The starting design was a minibinder of 63 residues, modelled against a hydrogenase maturation protease from Betaproteobacteria.

Target sequence: MVAARILCIGNRFVGGDDFGPRVYDTLAGMERPADVEIVDGGLAGLNLLRFLEDGRPVVFVDAVSGFASIGEITVIDGDTVARQTNGSFGHEAGLPFLLSVLPAVVDNPPPRIRLVGCEGGASDGAVLDAARLSLQLALEAG

Starting binder sequence: NESEERLRSYLREFAEQMRVFAILRRKYREEGEDGGETERLLDLFVENFADFLAAFSRFLASQ

The predicted pose of the binder on its target:
Amino acid sequence: MVAARILCIGNRFVGGDDFGPRVYDTLAGMERPADVEIVDGGLAGLNLLRFLEDGRPVVFVDAVSGFASIGEITVIDGDTVARQTNGSFGHEAGLPFLLSVLPAVVDNPPPRIRLVGCEGGASDGAVLDAARLSLQLALEAG
Amino acid sequence: NESEERLRSYLREFAEQMRVFAILRRKYREEGEDGGETERLLDLFVENFADFLAAFSRFLASQ
Repeated sequence: MVAARILCIGNRFVGGDDFGPRVYDTLAGMERPADVEIVDGGLAGLNLLRFLEDGRPVVFVDAVSGFASIGEITVIDGDTVARQTNGSFGHEAGLPFLLSVLPAVVDNPPPRIRLVGCEGGASDGAVLDAARLSLQLALEAG
Repeated sequence: NESEERLRSYLREFAEQMRVFAILRRKYREEGEDGGETERLLDLFVENFADFLAAFSRFLASQ
């Protein structure tokens, strides 16, 4: 039974858009509770709705633009993400659109959603910090 | 193979786009006069779907 999910967003093969995949790989190597599911979410299409429909908390991990200083890790709530324009996140197809439609598609209530974002290119240290923070947030919500 | 898996992934996303469209369209008709949020979501859907179709077209051309 899943208590919480961490969905890592990005394109593994594109520099500058591989933050989420790097965090995914880091989390895969960490000890964590068996009931925290870690997902390589790819490019954040509507096919991810299946992970958002059971009411369990979700932490997204993605590159961001326009939220912080270069290299800085920031936590953004899901409502704020949903209100952003395209281009604020690592992939244009879109986390803002996915989260915007979620209340209309999911019966009751939408899951608790937060995003762990990194501005600009991420150091290995920032990737590790984001992995730890994502897990912390997932456990706190669970 | 990888090409088949990618095609299935595009088709799965296409199906989800259509399912979400159907839901939003139904809600817009039911809400009628006060459908501002649903209308906004339909406008965003159109932009998102156009981007998806462009990506899918490029994939098909590469096959």

The binder rested two helices on the target. In the first, E13 hydrogen-bonded to target L46 and N47, surrounded by contacts from binder R12, E16, Q17 and V20. Further along, binder R19 formed a salt bridge with target E53, while binder I23 and K27 reached target V105 and A104. The second helix placed L44, F45 and N48 against target F97, and L41 against target S100.

All structures and outcomes here are predictions from a model, and none has been checked by experiment. Each mutant was built from and compared with the best design so far, called the reference.

## Mutant 1: K27Y

Binder K27, which lay against target A104, became tyrosine. The mutant scored far below the reference, and the model could not place it reliably. A rigid ring may fit this edge poorly, or the positive charge may have mattered, but no dependable contacts were available to decide.

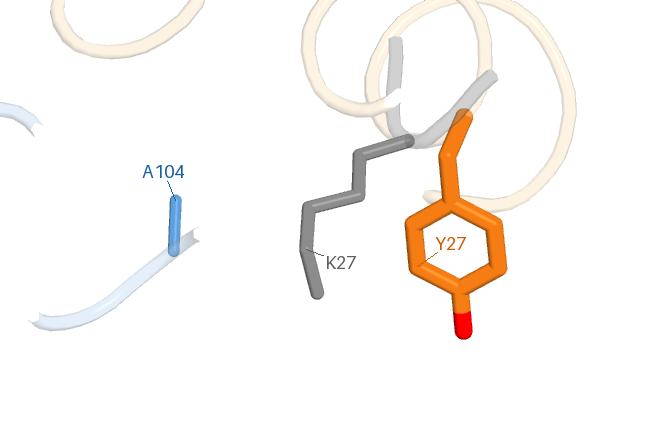
K27Y overlaid on the reference pose near target A104, with the old side chain gray, the new one orange and target residues blue. The close-ups each come from a single predicted structure, whose polar contacts are dashed; the text counts only contacts that most of the models share.

## Mutant 2: E16K, K27E

Two binder charges were reversed, at E16, which touched target L46 and N47, and at K27 beside target A104. This pair scored far below the reference and left the binding geometry uncertain. A lysine at 16 might be repelled by nearby target R50, though either swap could have been responsible.

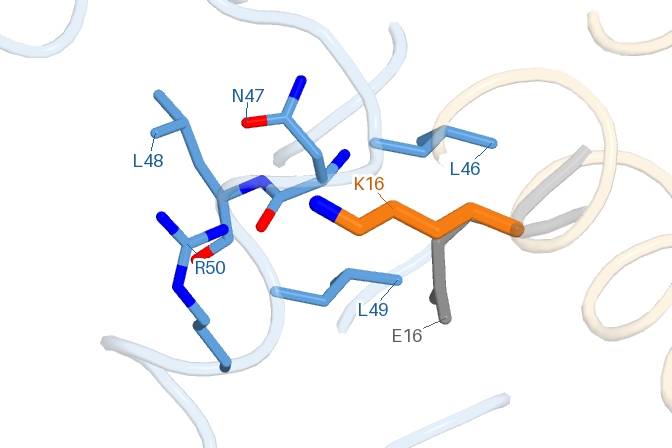
E16K overlaid on the reference pose, with target L46, N47, L48, L49 and R50.

## Mutant 3: F45K

Lysine replaced binder F45, a neighbor of target F97. The result scored below the reference. K45 still reached F97, and binder R58 gained a salt bridge to target E92. The likely cost was putting a charged group, which prefers water, against a nonpolar ring.

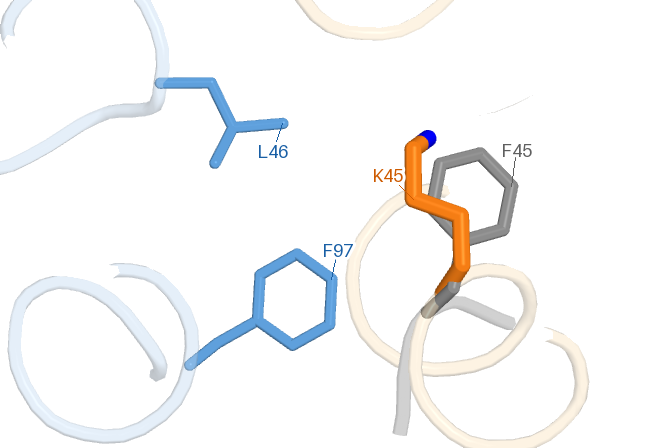
F45K with target L46 and F97.

## Mutant 4: R19H, L41Q, N48Y

Binder R19 had paired with target E53, and L41 had touched target S100. Binder N48 had contacted target F97 and hydrogen-bonded to the backbone of target A93. With all three swapped, the mutant scored far below the reference, and no trustworthy arrangement emerged. Histidine is shorter than arginine and mostly uncharged, and glutamine is more polar than leucine, but the blame could not be divided.

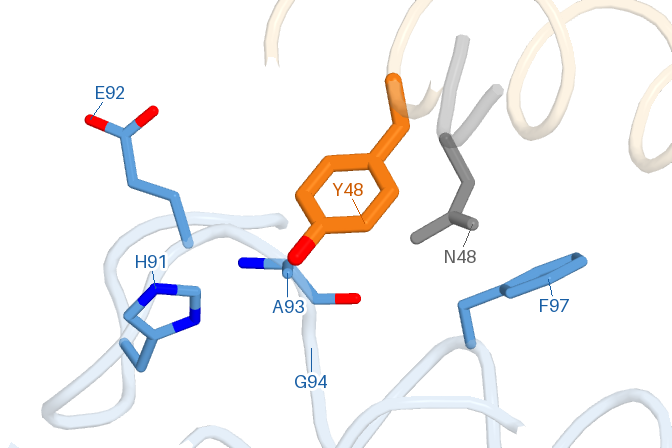
N48Y overlaid on the reference pose, with target H91, E92, A93, G94 and F97.

## Mutant 5: V20A, L41K

Binder V20, nestled against target L46 and V105, shrank to alanine, while binder L41, next to target S100, became lysine. The mutant scored far below the reference, with no convincing docked structure. Stripping hydrophobic surface from both helices at once may have left too little to hold the binder in place.

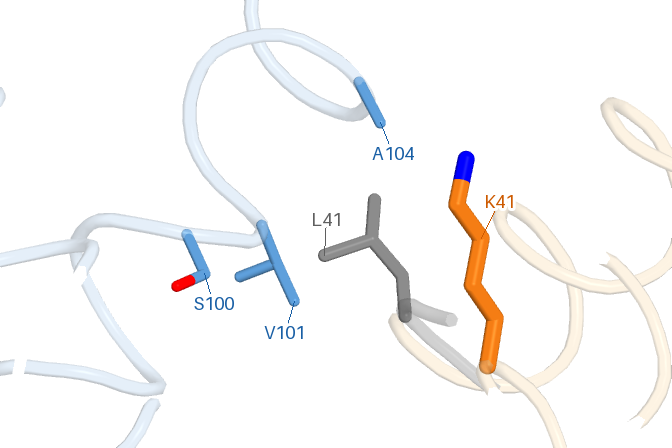
L41K overlaid on the reference pose, with target S100, V101 and A104.

## Mutant 6: S9E, F45L, N48Y

Binder S9 had no consistent contact, whereas F45 and N48 both met target F97, with N48 also bonding to the target backbone at A93. The three swaps scored about level with the reference. E9 stayed clear of the target, and L45 kept the F97 contact. Y48 lost the hydrogen bond but spanned target L46 and F97, and binder L41 added target V101. Gains and losses may have cancelled.

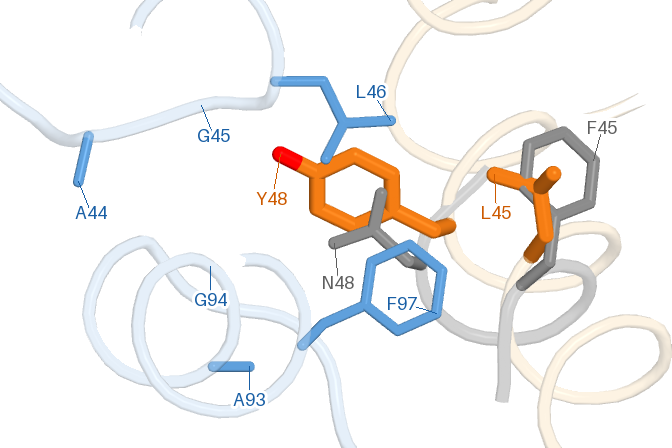
N48Y and F45L with target A44, G45, L46, A93, G94 and F97.

## Mutant 7: R19V, L24W, L41G

These swaps changed the binder's salt bridge to target E53 (R19), a glancing contact with target A104 (L24) and the contact with target S100 (L41). Together they scored far below the reference, and the binder's position became unreliable. Each was a plausible cause: valine cannot form a salt bridge, tryptophan needs room, and glycine removes a side chain while loosening a helix.

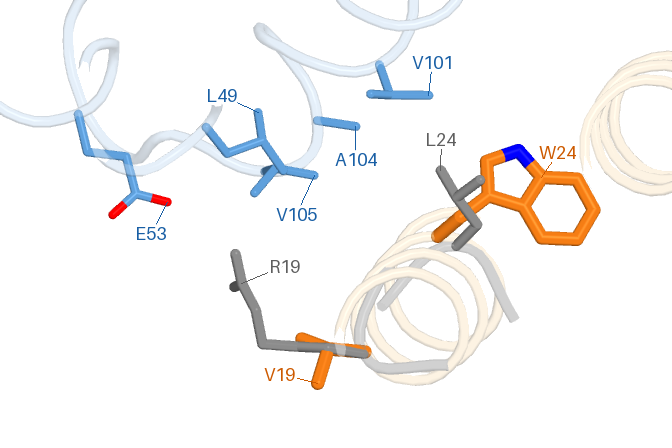
R19V and L24W overlaid on the reference pose, with target L49, E53, V101, A104 and V105.

## Mutant 8: E13Q

Binder E13 lay against target G45 and L46, hydrogen-bonding to the backbone of target L46 and N47 and to the N47 side chain. Its neutral counterpart, glutamine, scored below the reference. Q13 occupied the same spot but kept only the bond to L46. Backbone NH groups at the start of a helix suit a negative carboxylate with two accepting oxygens, which probably explains why a similar shape was not enough.

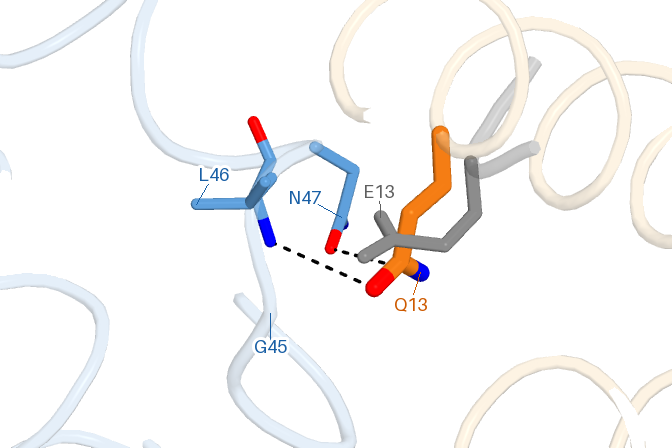
E13Q with target G45, L46 and N47.

## Mutant 9: E16A

Binder E16, in contact with target L46 and N47, was trimmed to alanine. This mutant scored above the reference and replaced it. A16 kept both contacts, although binder V20 lost touch with target V105. The glutamate had shown no hydrogen bond or salt bridge to the target, so removing it probably avoided burying an unpaired charge. Alanine also favors helices.

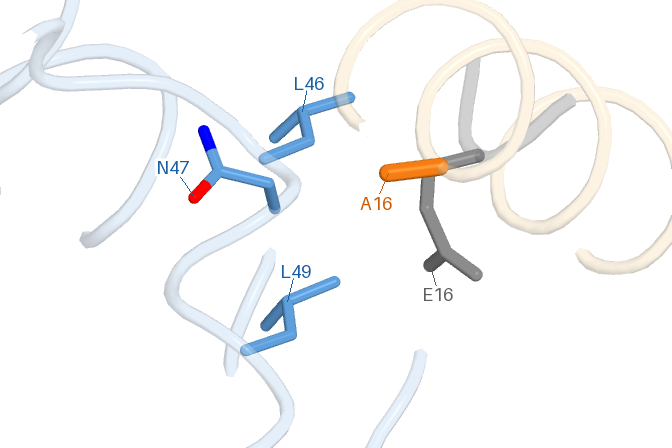
E16A with target L46, N47 and L49.

## Mutant 10: R19A, V20I, K27I

On the new reference, binder R19 paired with target E53, V20 touched target L46, and K27 touched target A104. The more hydrophobic trio scored far below the reference. I20 extended to target L49 and V105, and binder L24 and A55 picked up target V101 and E92. However, A19 made no lasting contact and I27 only brushed A104. The added packing apparently could not offset these losses, or the larger isoleucine at 20 was itself a poor fit.

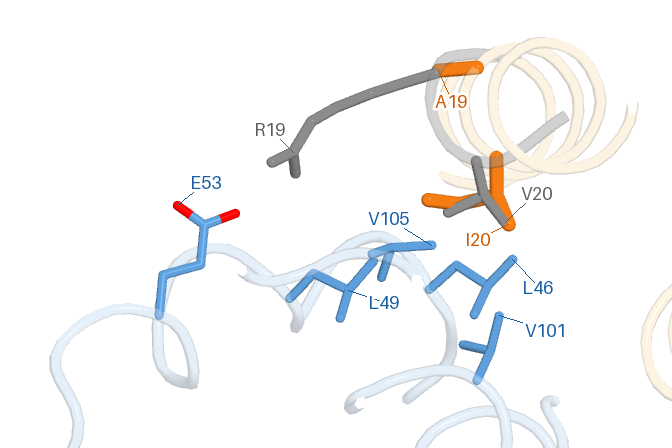
V20I and R19A with target L46, L49, E53, V101 and V105.

## Mutant 11: S9E, N48Y

Binder S9 still had no regular partner, and N48 now touched only target F97. Swapping both scored above the reference, and both were carried forward. E9 merely grazed target L43. Y48 lay against target L46, F97 and the loop of G87, S88 and F89, with a backbone-to-backbone hydrogen bond to G87. Binder E13, L44 and E47 also gained contacts with that loop.

The broad tyrosine ring probably tied the loop into the interface, though it was not tested alone. Mutant 6 had included both swaps without a gain, but it also carried L45 and E16, so context evidently mattered.

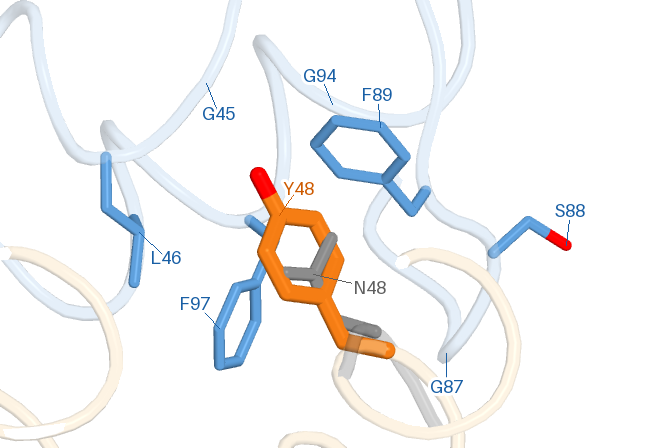
N48Y with target G45, L46, G87, S88, F89, G94 and F97.

## Mutant 12: Q17I, R58A

Binder Q17 rested on target L46, while binder R58 had no stable contact. The mutant scored about even with the reference and was not kept. I17 only skimmed L46, and A58 remained unengaged. Binder Y48 gained a hydrogen bond to the backbone of target L46, and binder A55 met target F89, but these brought no net benefit.

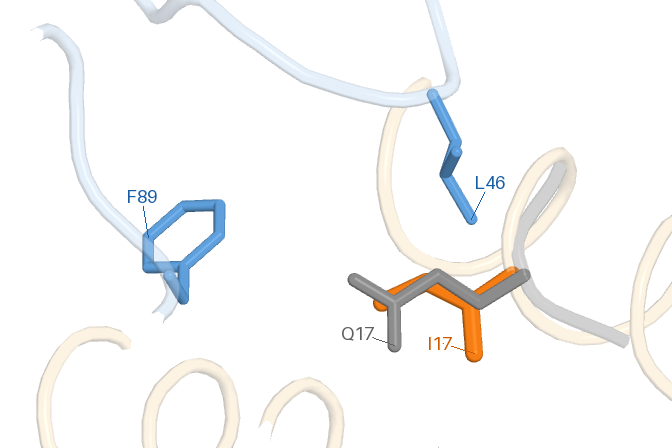
Q17I with target L46 and F89.

## Mutant 13: Q17I, F45L, E47P

Binder Q17, F45 and E47 touched target L46, F97 and G87, respectively. Their replacements scored above the reference, and all three were kept. L45 held on to F97, while I17 and P47 made only faint contact. Binder E13 packed against target N47, and the new Y48 and A55 contacts of mutant 12 reappeared.

Since those had not lifted mutant 12, the contacts explain little of the gain. Leucine may have fitted better beside Y48, or proline may have adjusted the helix near the target loop.

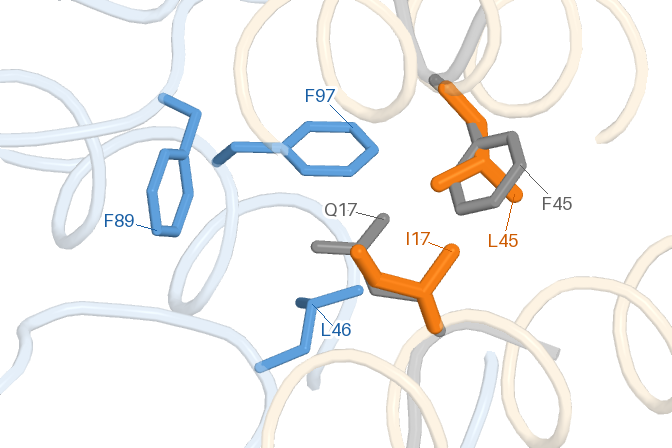
F45L and Q17I with target L46, F89 and F97.

## Mutant 14: R40S, Y48Q, D51V

Binder R40 lightly touched target T85, and Y48 bridged target L46, F97 and the loop. Binder D51 lay against target F89 and hydrogen-bonded to its backbone. This mutant scored below the reference. Q48 retained only F97, and S40 and V51 had no persistent contacts. The binder shifted: its L41 gained target F97, but its first helix lost target F13 and L43. Releasing the loop at both 48 and 51 was the likely cause.

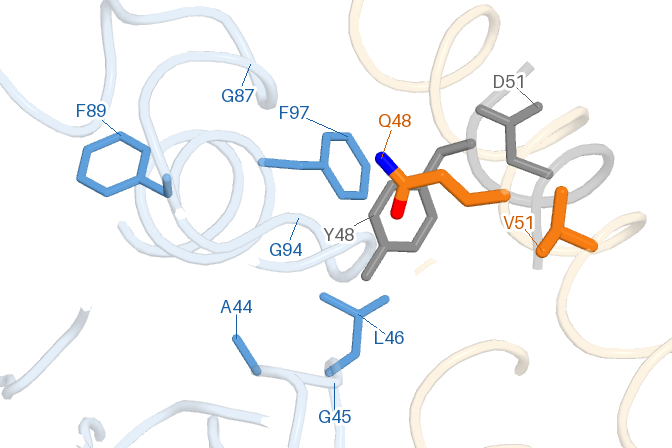
Y48Q and D51V with target A44, G45, L46, G87, F89, G94 and F97.

## Mutant 15: A16G, L45H

Binder A16, against target L46 and N47, became glycine, and binder L45, against target F97, became histidine. The pair scored below the reference. G16 scarcely reached L46, although binder I17 now packed there, and H45 still met F97. Alanine's methyl group may have been useful, and polar histidine may have suited F97 poorly, much as lysine had.

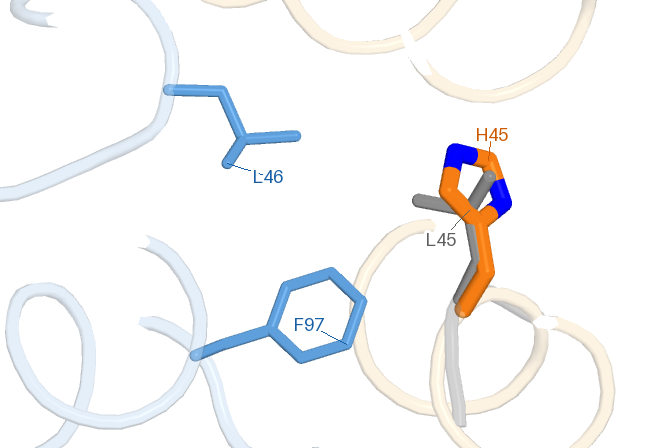
L45H with target L46 and F97.

## Mutant 16: R6F, L41I, A55D

Binder R6 brushed target N11, G42 and L43, L41 rested on target S100 and V101, and A55 touched target F89. The swaps scored below the reference. F6 settled against target N11 and F13, but I41 kept only V101, D55 left F89, and binder E13 lost its packing on target N47. A charge beside F89 and a differently branched side chain at 41 may have outweighed the new aromatic contact.

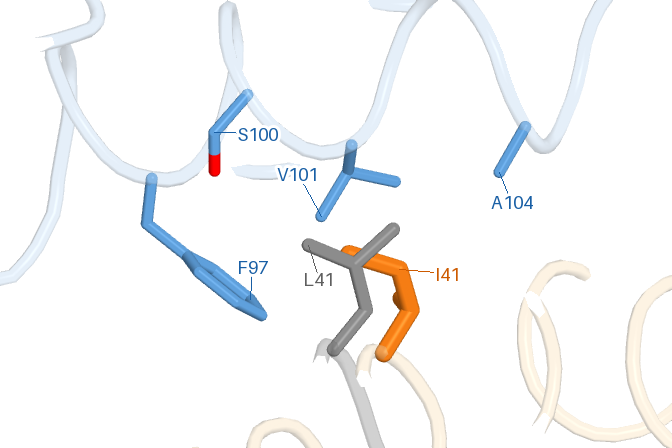
L41I with target F97, S100, V101 and A104.

## The final design

Mutant 13 was the overall best, carrying S9E, E16A, Q17I, F45L, E47P and N48Y. It scored far above the starting design, with a confidently predicted interface.

Final binder sequence: NESEERLREYLREFAAIMRVFAILRRKYREEGEDGGETERLLDLLVPYFADFLAAFSRFLASQ

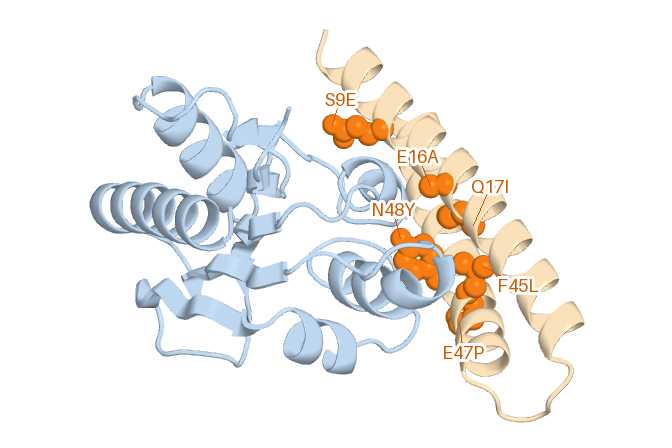
The final complex, with the target pale blue, the binder pale orange and side chains that differ from the start as orange spheres.

## What this target wants

The predictions favored a binder that covered the hydrophobic surface around target L46, F97, V101 and V105 and also engaged the target loop from G87 to F89. On the binder's first helix, the clearest preferences were glutamate at 13, to hydrogen-bond with target L46 and N47, and a small alanine at 16. Binder V20 and I23 supplied nonpolar packing, and R19 paired with target E53.

On the second helix, the predictions favored nonpolar side chains at 41, 44 and 45, and tyrosine at 48 to link the loop with the hydrophobic surface. Binder D51, F52 and A55 gathered around target F89.

Single swaps argued against neutralizing binder E13, putting lysine at 45 or putting tyrosine at 27. Every mutant that replaced binder R19 or L41 also scored below its reference, though always alongside other swaps, so keeping those two is a more tentative preference.